# Designing a minibinder against NusB

A binder for this site on the transcription antitermination protein NusB faces a mixed surface. Aromatic and aliphatic side chains lie among hydroxyls, amides and charges, so covering the greasy parts also takes water away from polar groups, which then need new partners. All structures and binding effects described here are computed predictions, and none is an experimental measurement.

Target sequence: MTDKSTSTHANPSKNRTPRHRAREFALQGLYQWLLNNEDATTVVNNIRGAHGFDKADAEHFTHLLYGAIKDCQALRDSFAPLVDRGVSELSPIEHGVLLIGAYELKNNLEIPYRVVINEAVELTKSFGGIDGHKYVNGVLDKLAGRIRPDEVDADKKR

Starting binder, 80 residues: MKEEKRAKELLKLVKKYGKGKEIQELAKELEKALEKVKKDKSDENVDEFWRVFYKLHIRMTQYYNKSPEFRKEFKKIKLR

Predicted complex (target, then binder):
């Protein structure tokens, strides 16, 4: 009863749970990091001071933002073969969402891969351009098949 | 207030560089969100202001590689 999501019946994608808010704030942090080349601690502290941060899952936010920054090159290497341009040519939102999605696919096995992809699509819809979410969906779907082949194979046979 | 200062800074760049329907629509949304904050600084109104602010700021990055002057001015705008 603590969740304002009307969720389970009407709108499976609109939910602004504490974890969804954590992903949004992590994306804002990655955007700042990609744009301004500030260190991770400065970015994390700036976002933690943001209005409304107290409604977010702070642990998941910290996990995502520090983790994606720390693992950034490995994450980029994982999806670089799957994008249609150089990673440096991605928009900041596409880049940041792919970093979050790749990170969760690799490190948060408790989150089903379809949930990771659906959340990344929602982030892209909130902050990206008109067609960015379709692009992000395509890239992460392929990446999920590479990172979690057994889960993806089992899901697609159903 | 901080929201007004940030909005003025970003909207100045929109006026100078912003072209196209999407940018202009987001600028109008930002102005509306700012007016709501000015009337009632509730958590909901402030949250909506910053979401629109980020969305517009992100769209303005399309000008980042087109003008060294834009890059210099754009980087000065704090994101909080």
């Amino acid at each position: 009863m603590t969740d304002k999501s009307t969720s389970t019946h009407a709108n499976p994608s609109k939910n602004r749970t504490p974890r969804h808010r954590a992903r949004e704030f992590a994306l804002q942090g990655l955007y700042q990091w990609l744009l301004n080349n500030e260190d991770a601690t400065t970015v994390v502290n700036n976002i933690r001071g943001a209005h409304g941060f107290d409604k977010a899952d702070a642990e998941h936010f910290t996990h995502l933002l520090y983790g994606a920054i720390k693992d950034c090159q490995a994450l980029r290497d994982s999806f670089a073969p799957l994008v249609d341009r150089g990673v440096s040519e991605l928009s900041p939102i596409e880049h940041g969402v792919l970093l979050i999605g790749a990170y969760e696919l690799k490190n948060n096995l408790e989150i089903p891969y379809r949930v990771v992809i659906n959340e990344a699509v929602e982030l892209t819809k909130s902050f990206g351009g008109i067609d960015g979410h379709k692009y992000v969906n395509g890239v992460l779907d392929k990446l999920a098949g590479r990172i979690r082949p057994d889960e993806v194979d089992a899901d697609k046979k159903r | 207030m901080k929201e007004e200062k940030r909005a003025k800074e970003l909207l100045k760049l929109v006026k100078k560089y912003g072209k196209g329907k999407e940018i202009q629509e987001l600028a109008k949304e930002l102005e509306k969100a700012l007016e709501k904050v000015k009337k009632d600084k509730s958590d909901e109104n402030v949250d909506e202001f910053w979401r629109v602010f980020y969305k517009l700021h992100i769209r303005m990055t399309q000008y980042y590689n087109k003008s060294p002057e834009f890059r210099k001015e754009f980087k000065k705008i704090k994101l909080r």

The starting binder docks mainly through its third helix, which runs from target H51 to the patch around target Y31, I93 and F127. Its C-terminal loop adds further contacts. Each mutant is made from the running best and compared with it, and every replacement is in the binder.

1. Y54→M + Y64→E + K75→N + L79→K has a strongly negative predicted effect. Binder Y54 originally lies against target Q28, Y31 and F127, and binder L79 against target Y31 and Q32, while the other two positions only graze the site. The mutant cannot be placed reliably, so its contacts are unknown. Removing a ring and putting a charge beside target Y31 are plausible causes, but neither is isolated.

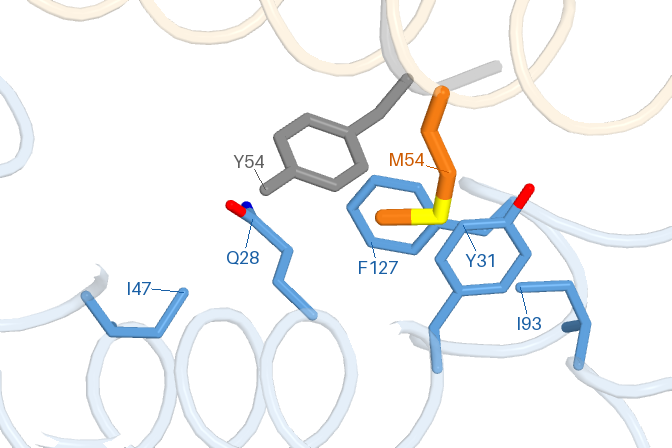
Y54→M near target Q28, Y31 and F127, with the old side chain gray, the new one orange and target residues blue. Each close-up shows one of several predicted models, with close polar atoms joined by dashes; the text goes by what most predictions agree on, which may be fewer bonds.

2. V46→L is predicted to be neutral. Valine and leucine both rest against target H51 from helix 3, and the extra carbon finds no new partner. The starting design remains the running best.

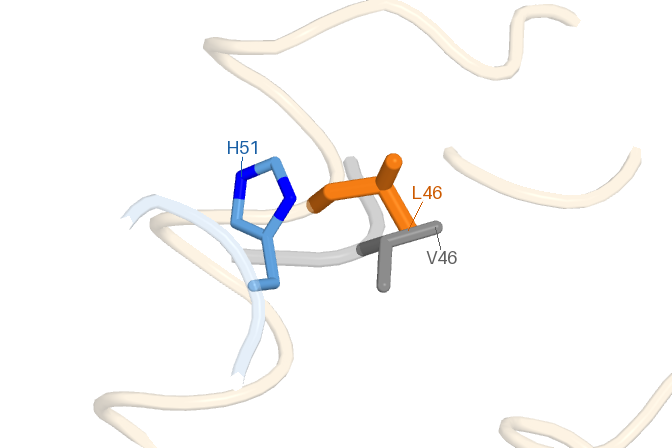
V46→L beside target H51.

3. For D47→G + R51→V + T61→S + R80→Q, the predicted effect is negative. Binder position 51 loses its salt bridge to target E24, and position 47 its faint contacts. Serine 61 still meets target Y31, while position 80 trades target A50 for a hydrogen bond to target E38. The binder shifts, gaining contact around target P92 as its D43 and V46 release target H51, which may explain the loss.

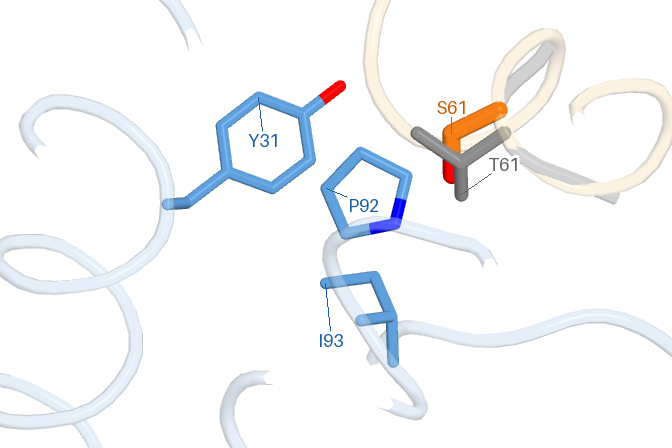
T61→S near target Y31, P92 and I93, with the old binder laid onto the new pose.

4. R51→M has a positive predicted effect. The arginine on helix 3 pairs with target E24 but also sits near the like charge of target R16. Methionine instead settles against target S126 and F127. Relief of repulsion and a flexible nonpolar chain against the ring probably outweigh losing both the salt bridge and the hydrogen bond from binder D43 to target H51. This mutant becomes the running best.

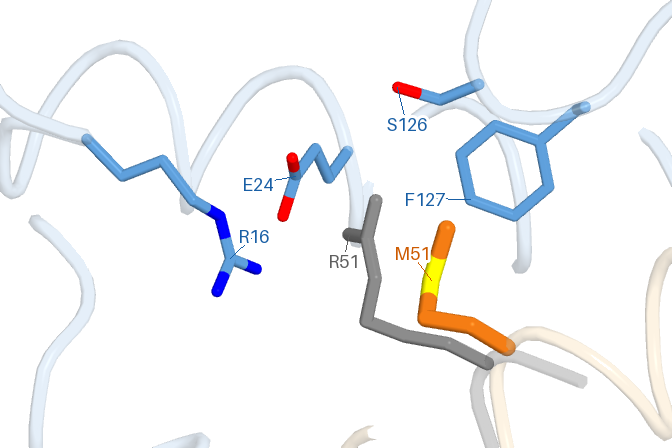
R51→M with target R16, E24, S126 and F127.

5. V46→I + K55→P + R59→M + L79→V comes out strongly negative in the prediction. The binder adopts a different pose, in which position 46 leaves target H51 and position 59 no longer bonds to the backbone of target F127 and G128. Position 79 slides from target Y31 toward L35 and N36. Proline, lacking a backbone amide hydrogen, may distort helix 3, though its share cannot be separated.

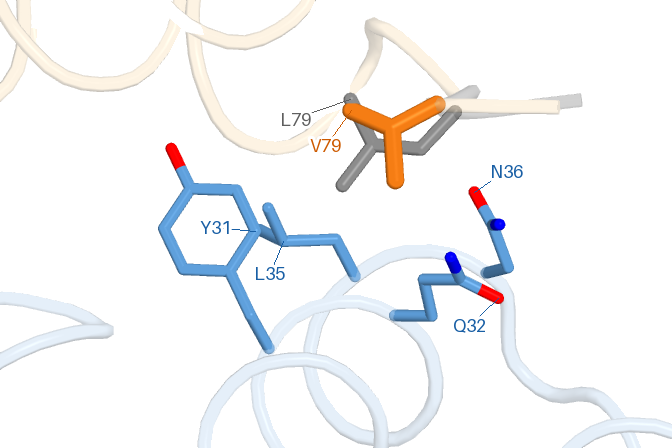
L79→V near target Y31, Q32, L35 and N36, with the old binder laid onto the new pose.

6. With A27→R, the predicted effect is neutral. Neither side chain at this helix 2 position makes lasting contact with NusB, so the added charge apparently has little to act on. It is not kept.

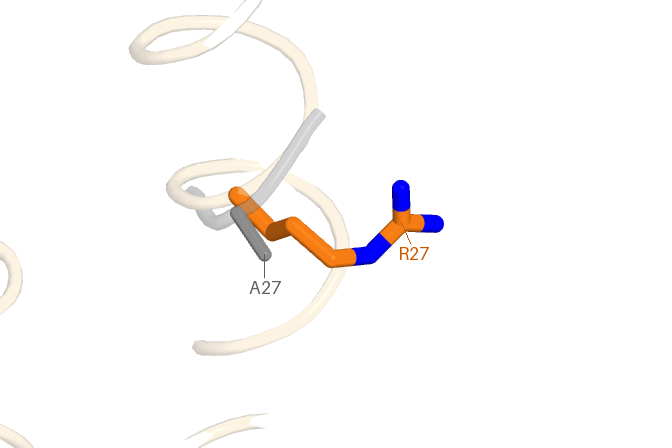
A27→R, with no target residue close enough to draw.

7. The predicted effect of L79→H is strongly negative. Histidine keeps the leucine's neighbours, target Y31 and Q32, and even adds a hydrogen bond to Q32. Yet the pose shifts, and binder R80 loses touch with target N46. A polar ring may seat the terminal loop less well than leucine, a cost that one new hydrogen bond need not repay.

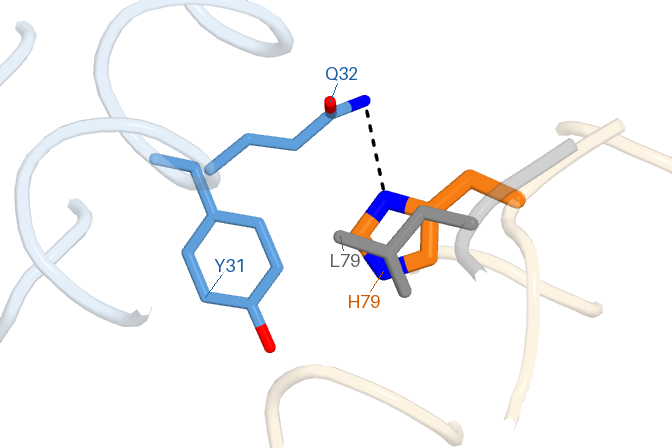
L79→H beside target Y31 and Q32.

8. I58→N gives a positive predicted effect. Isoleucine on helix 3 contacts target Y31, I93 and F127. Asparagine keeps the first two and hydrogen-bonds to target S91 and the backbone of I93, while its own backbone bonds to target Y31. The small amide seems to satisfy polar groups bordering the greasy patch. As the pose shifts, binder D43 engages target H51 and K55, and binder D47 pairs with target R21, although binder Y54, R59 and T61 give up contacts. N58 joins M51 in the running best.

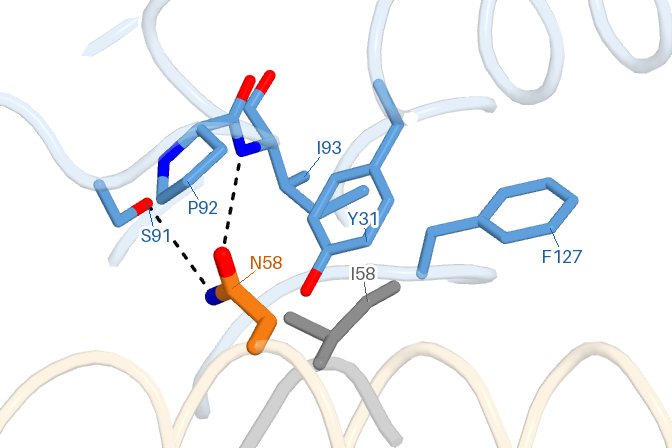
I58→N among target Y31, S91, P92, I93 and F127.

9. For H57→F, the prediction is strongly negative. Histidine on helix 3 both leans on target Y31 and hydrogen-bonds to it. Phenylalanine touches target Y31 and L35, but its ring cannot make that bond. The polar contact therefore appears important, even though binder N58 gains a bond to the same tyrosine. Binder R80 also parts from target F25.

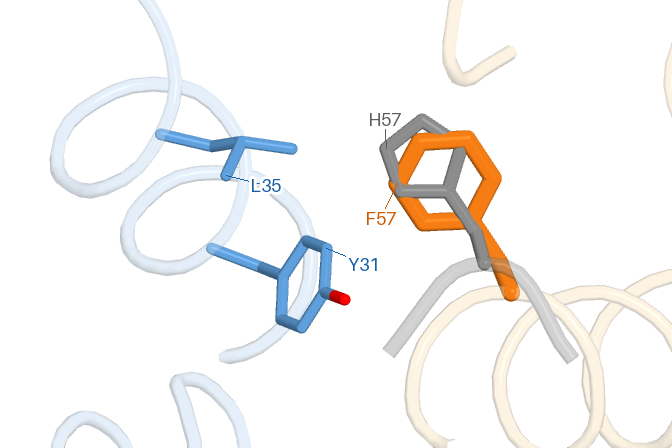
H57→F with target Y31 and L35.

10. V46→F + M51→V + Y54→S + N58→L has a large negative predicted effect. Phenylalanine still meets target H51, but valine no longer reaches target S126 and F127, and serine retains only F127 of the tyrosine's partners. Leucine lies against target I93 and F127 without the asparagine's hydrogen bonds. The pose shifts, and thinner packing and lost polar pairing probably both contribute.

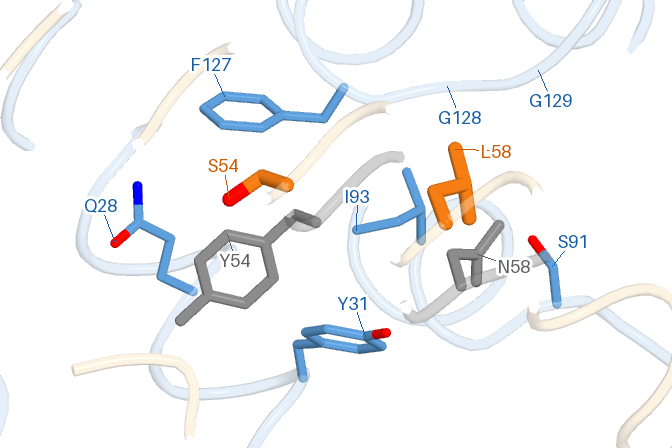
N58→L + Y54→S near target Q28, Y31, S91, I93 and F127.

11. E9→K + M51→R + N58→M + T61→S is predicted to be strongly negative. The binder docks differently: arginine 51 leaves target S126 and F127, and serine 61 only brushes the surface where threonine meets target L35 and P92. Methionine 58 covers target Q28, Y31, I93 and F127 but forms no hydrogen bonds. Position 9, on helix 1, stays clear of NusB, making the helix 3 replacements the likelier causes.

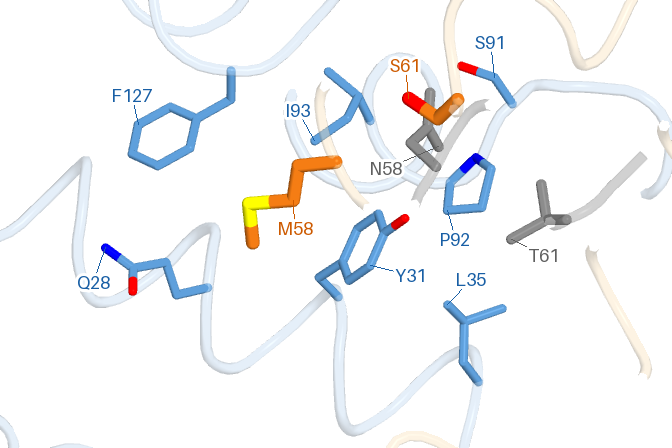
N58→M + T61→S near target Y31, S91, P92 and I93, with the old binder laid onto the new pose.

12. E22→D is neutral in the prediction and is not carried forward. Glutamate on helix 2 only skims target G129 and I130, so little seems to be lost when the shorter aspartate falls out of reach.

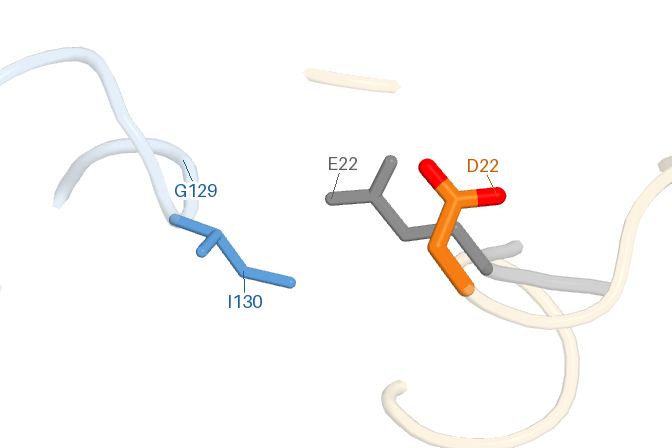
E22→D near target G129 and I130.

13. With E22→K + M51→R + N58→Q + R80→K, the predicted effect is strongly negative. Glutamine preserves the asparagine's hydrogen bonds, arginine 51 keeps target S126 and F127 while bonding to target N11, and position 22 stays marginal. Lysine 80 touches target N46 but loses the arginine's bonds to target Q28 and H51 and its packing against target F25 and A50. That loss or the renewed charge at 51 may matter, but the contacts do not fully explain so large a drop.

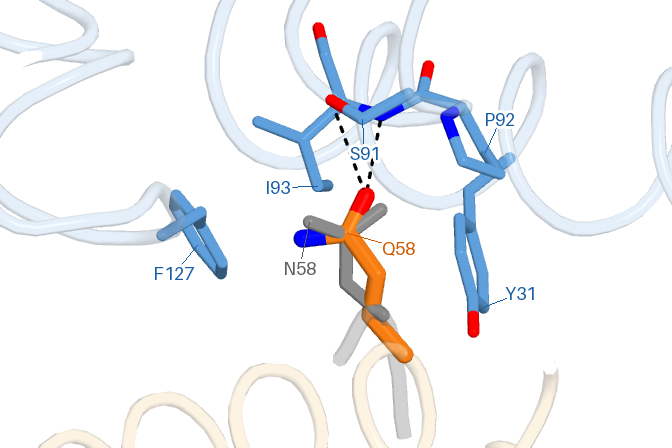
N58→Q among target Y31, S91, P92, I93 and F127.

14. D47→G has a neutral predicted effect. Glycine removes salt bridges from helix 3 to target R16 and R21. The pose shifts, loosening binder R80 while binder E22 gains a bond to the backbone of target I130. The salt bridges may be worth little against competition from water, or the new contacts may compensate. The running best keeps D47.

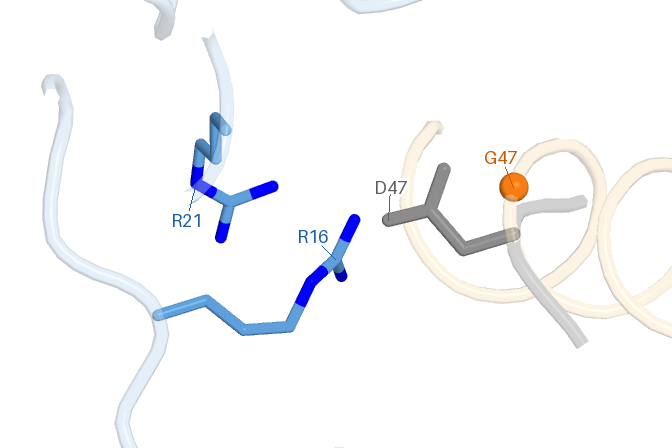
D47→G with target R16 and R21.

15. For K5→E + E22→R + Q24→N + E25→K, the predicted effect is positive. Arginine 22 rests against target I130, which glutamate hardly reaches. The other positions, on helices 1 and 2, have no lasting target contact before or after. The gain could reflect the new packing or the altered surface charge, so no single replacement earns the credit. All four enter the running best.

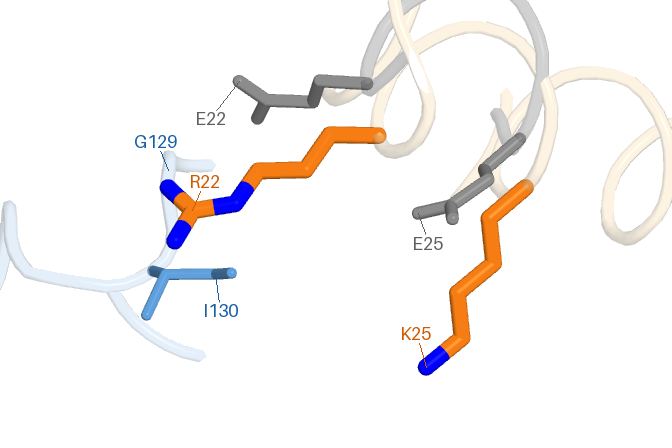
E22→R + E25→K near target G129 and I130.

16. R22→V + K41→E + D43→N + R80→Q yields a neutral prediction. Valine gives up target I130, and loop position 41 loses a glancing contact with target H51. Asparagine 43 keeps the hydrogen bond to target H51 but not the salt bridge to target K55. Glutamine 80 bonds to target Q32 and the backbone of N46 in place of the arginine's network, perhaps offsetting the losses. The running best is unchanged.

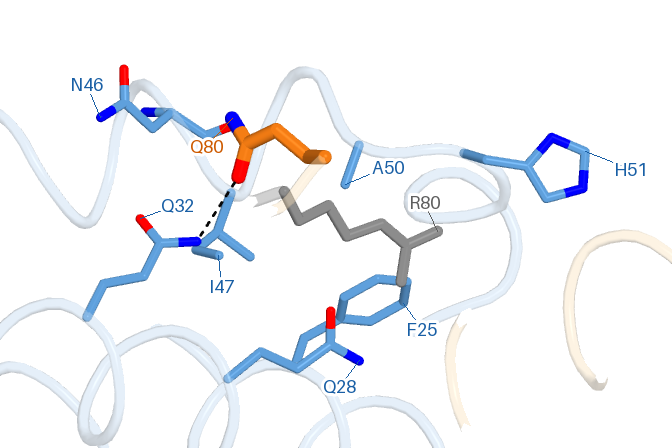
R80→Q near target Q28, Q32, N46, A50 and H51.

The overall best is mutant 15, which carries K5→E + E22→R + Q24→N + E25→K + R51→M + I58→N. Relative to the start, the predicted effect is strongly positive, and the interface is modelled with confidence.

Final binder: MKEEERAKELLKLVKKYGKGKRINKLAKELEKALEKVKKDKSDENVDEFWMVFYKLHNRMTQYYNKSPEFRKEFKKIKLR

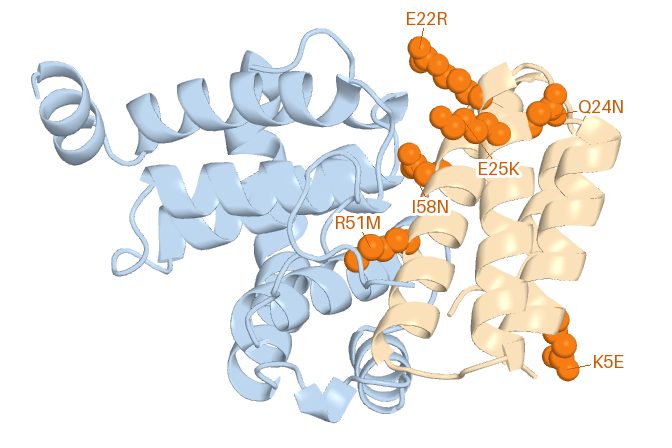
The final complex, with NusB pale blue, the binder pale orange and side chains that differ from the start as orange spheres.

The predictions favor a binder that lays helix 3 across target Y31, I93 and F127 while pairing with nearby polar groups. Single replacements support methionine over arginine at binder position 51, against target S126 and F127, and asparagine over isoleucine at 58, bonding to target S91 and the I93 backbone. They also support a hydrogen-bonding histidine at 57 and a nonpolar leucine at 79, both against target Y31. The ring of binder Y54 looks central too, although it is replaced only alongside other residues.

The edges appear more forgiving. Binder position 46 accepts valine or leucine, the salt bridges from 47 are dispensable, and 22, 43 and 80 can change together at no evident predicted cost. The predictions disfavor phenylalanine at 57 and histidine at 79 and, less certainly, proline within helix 3 or small side chains at 51 and 54.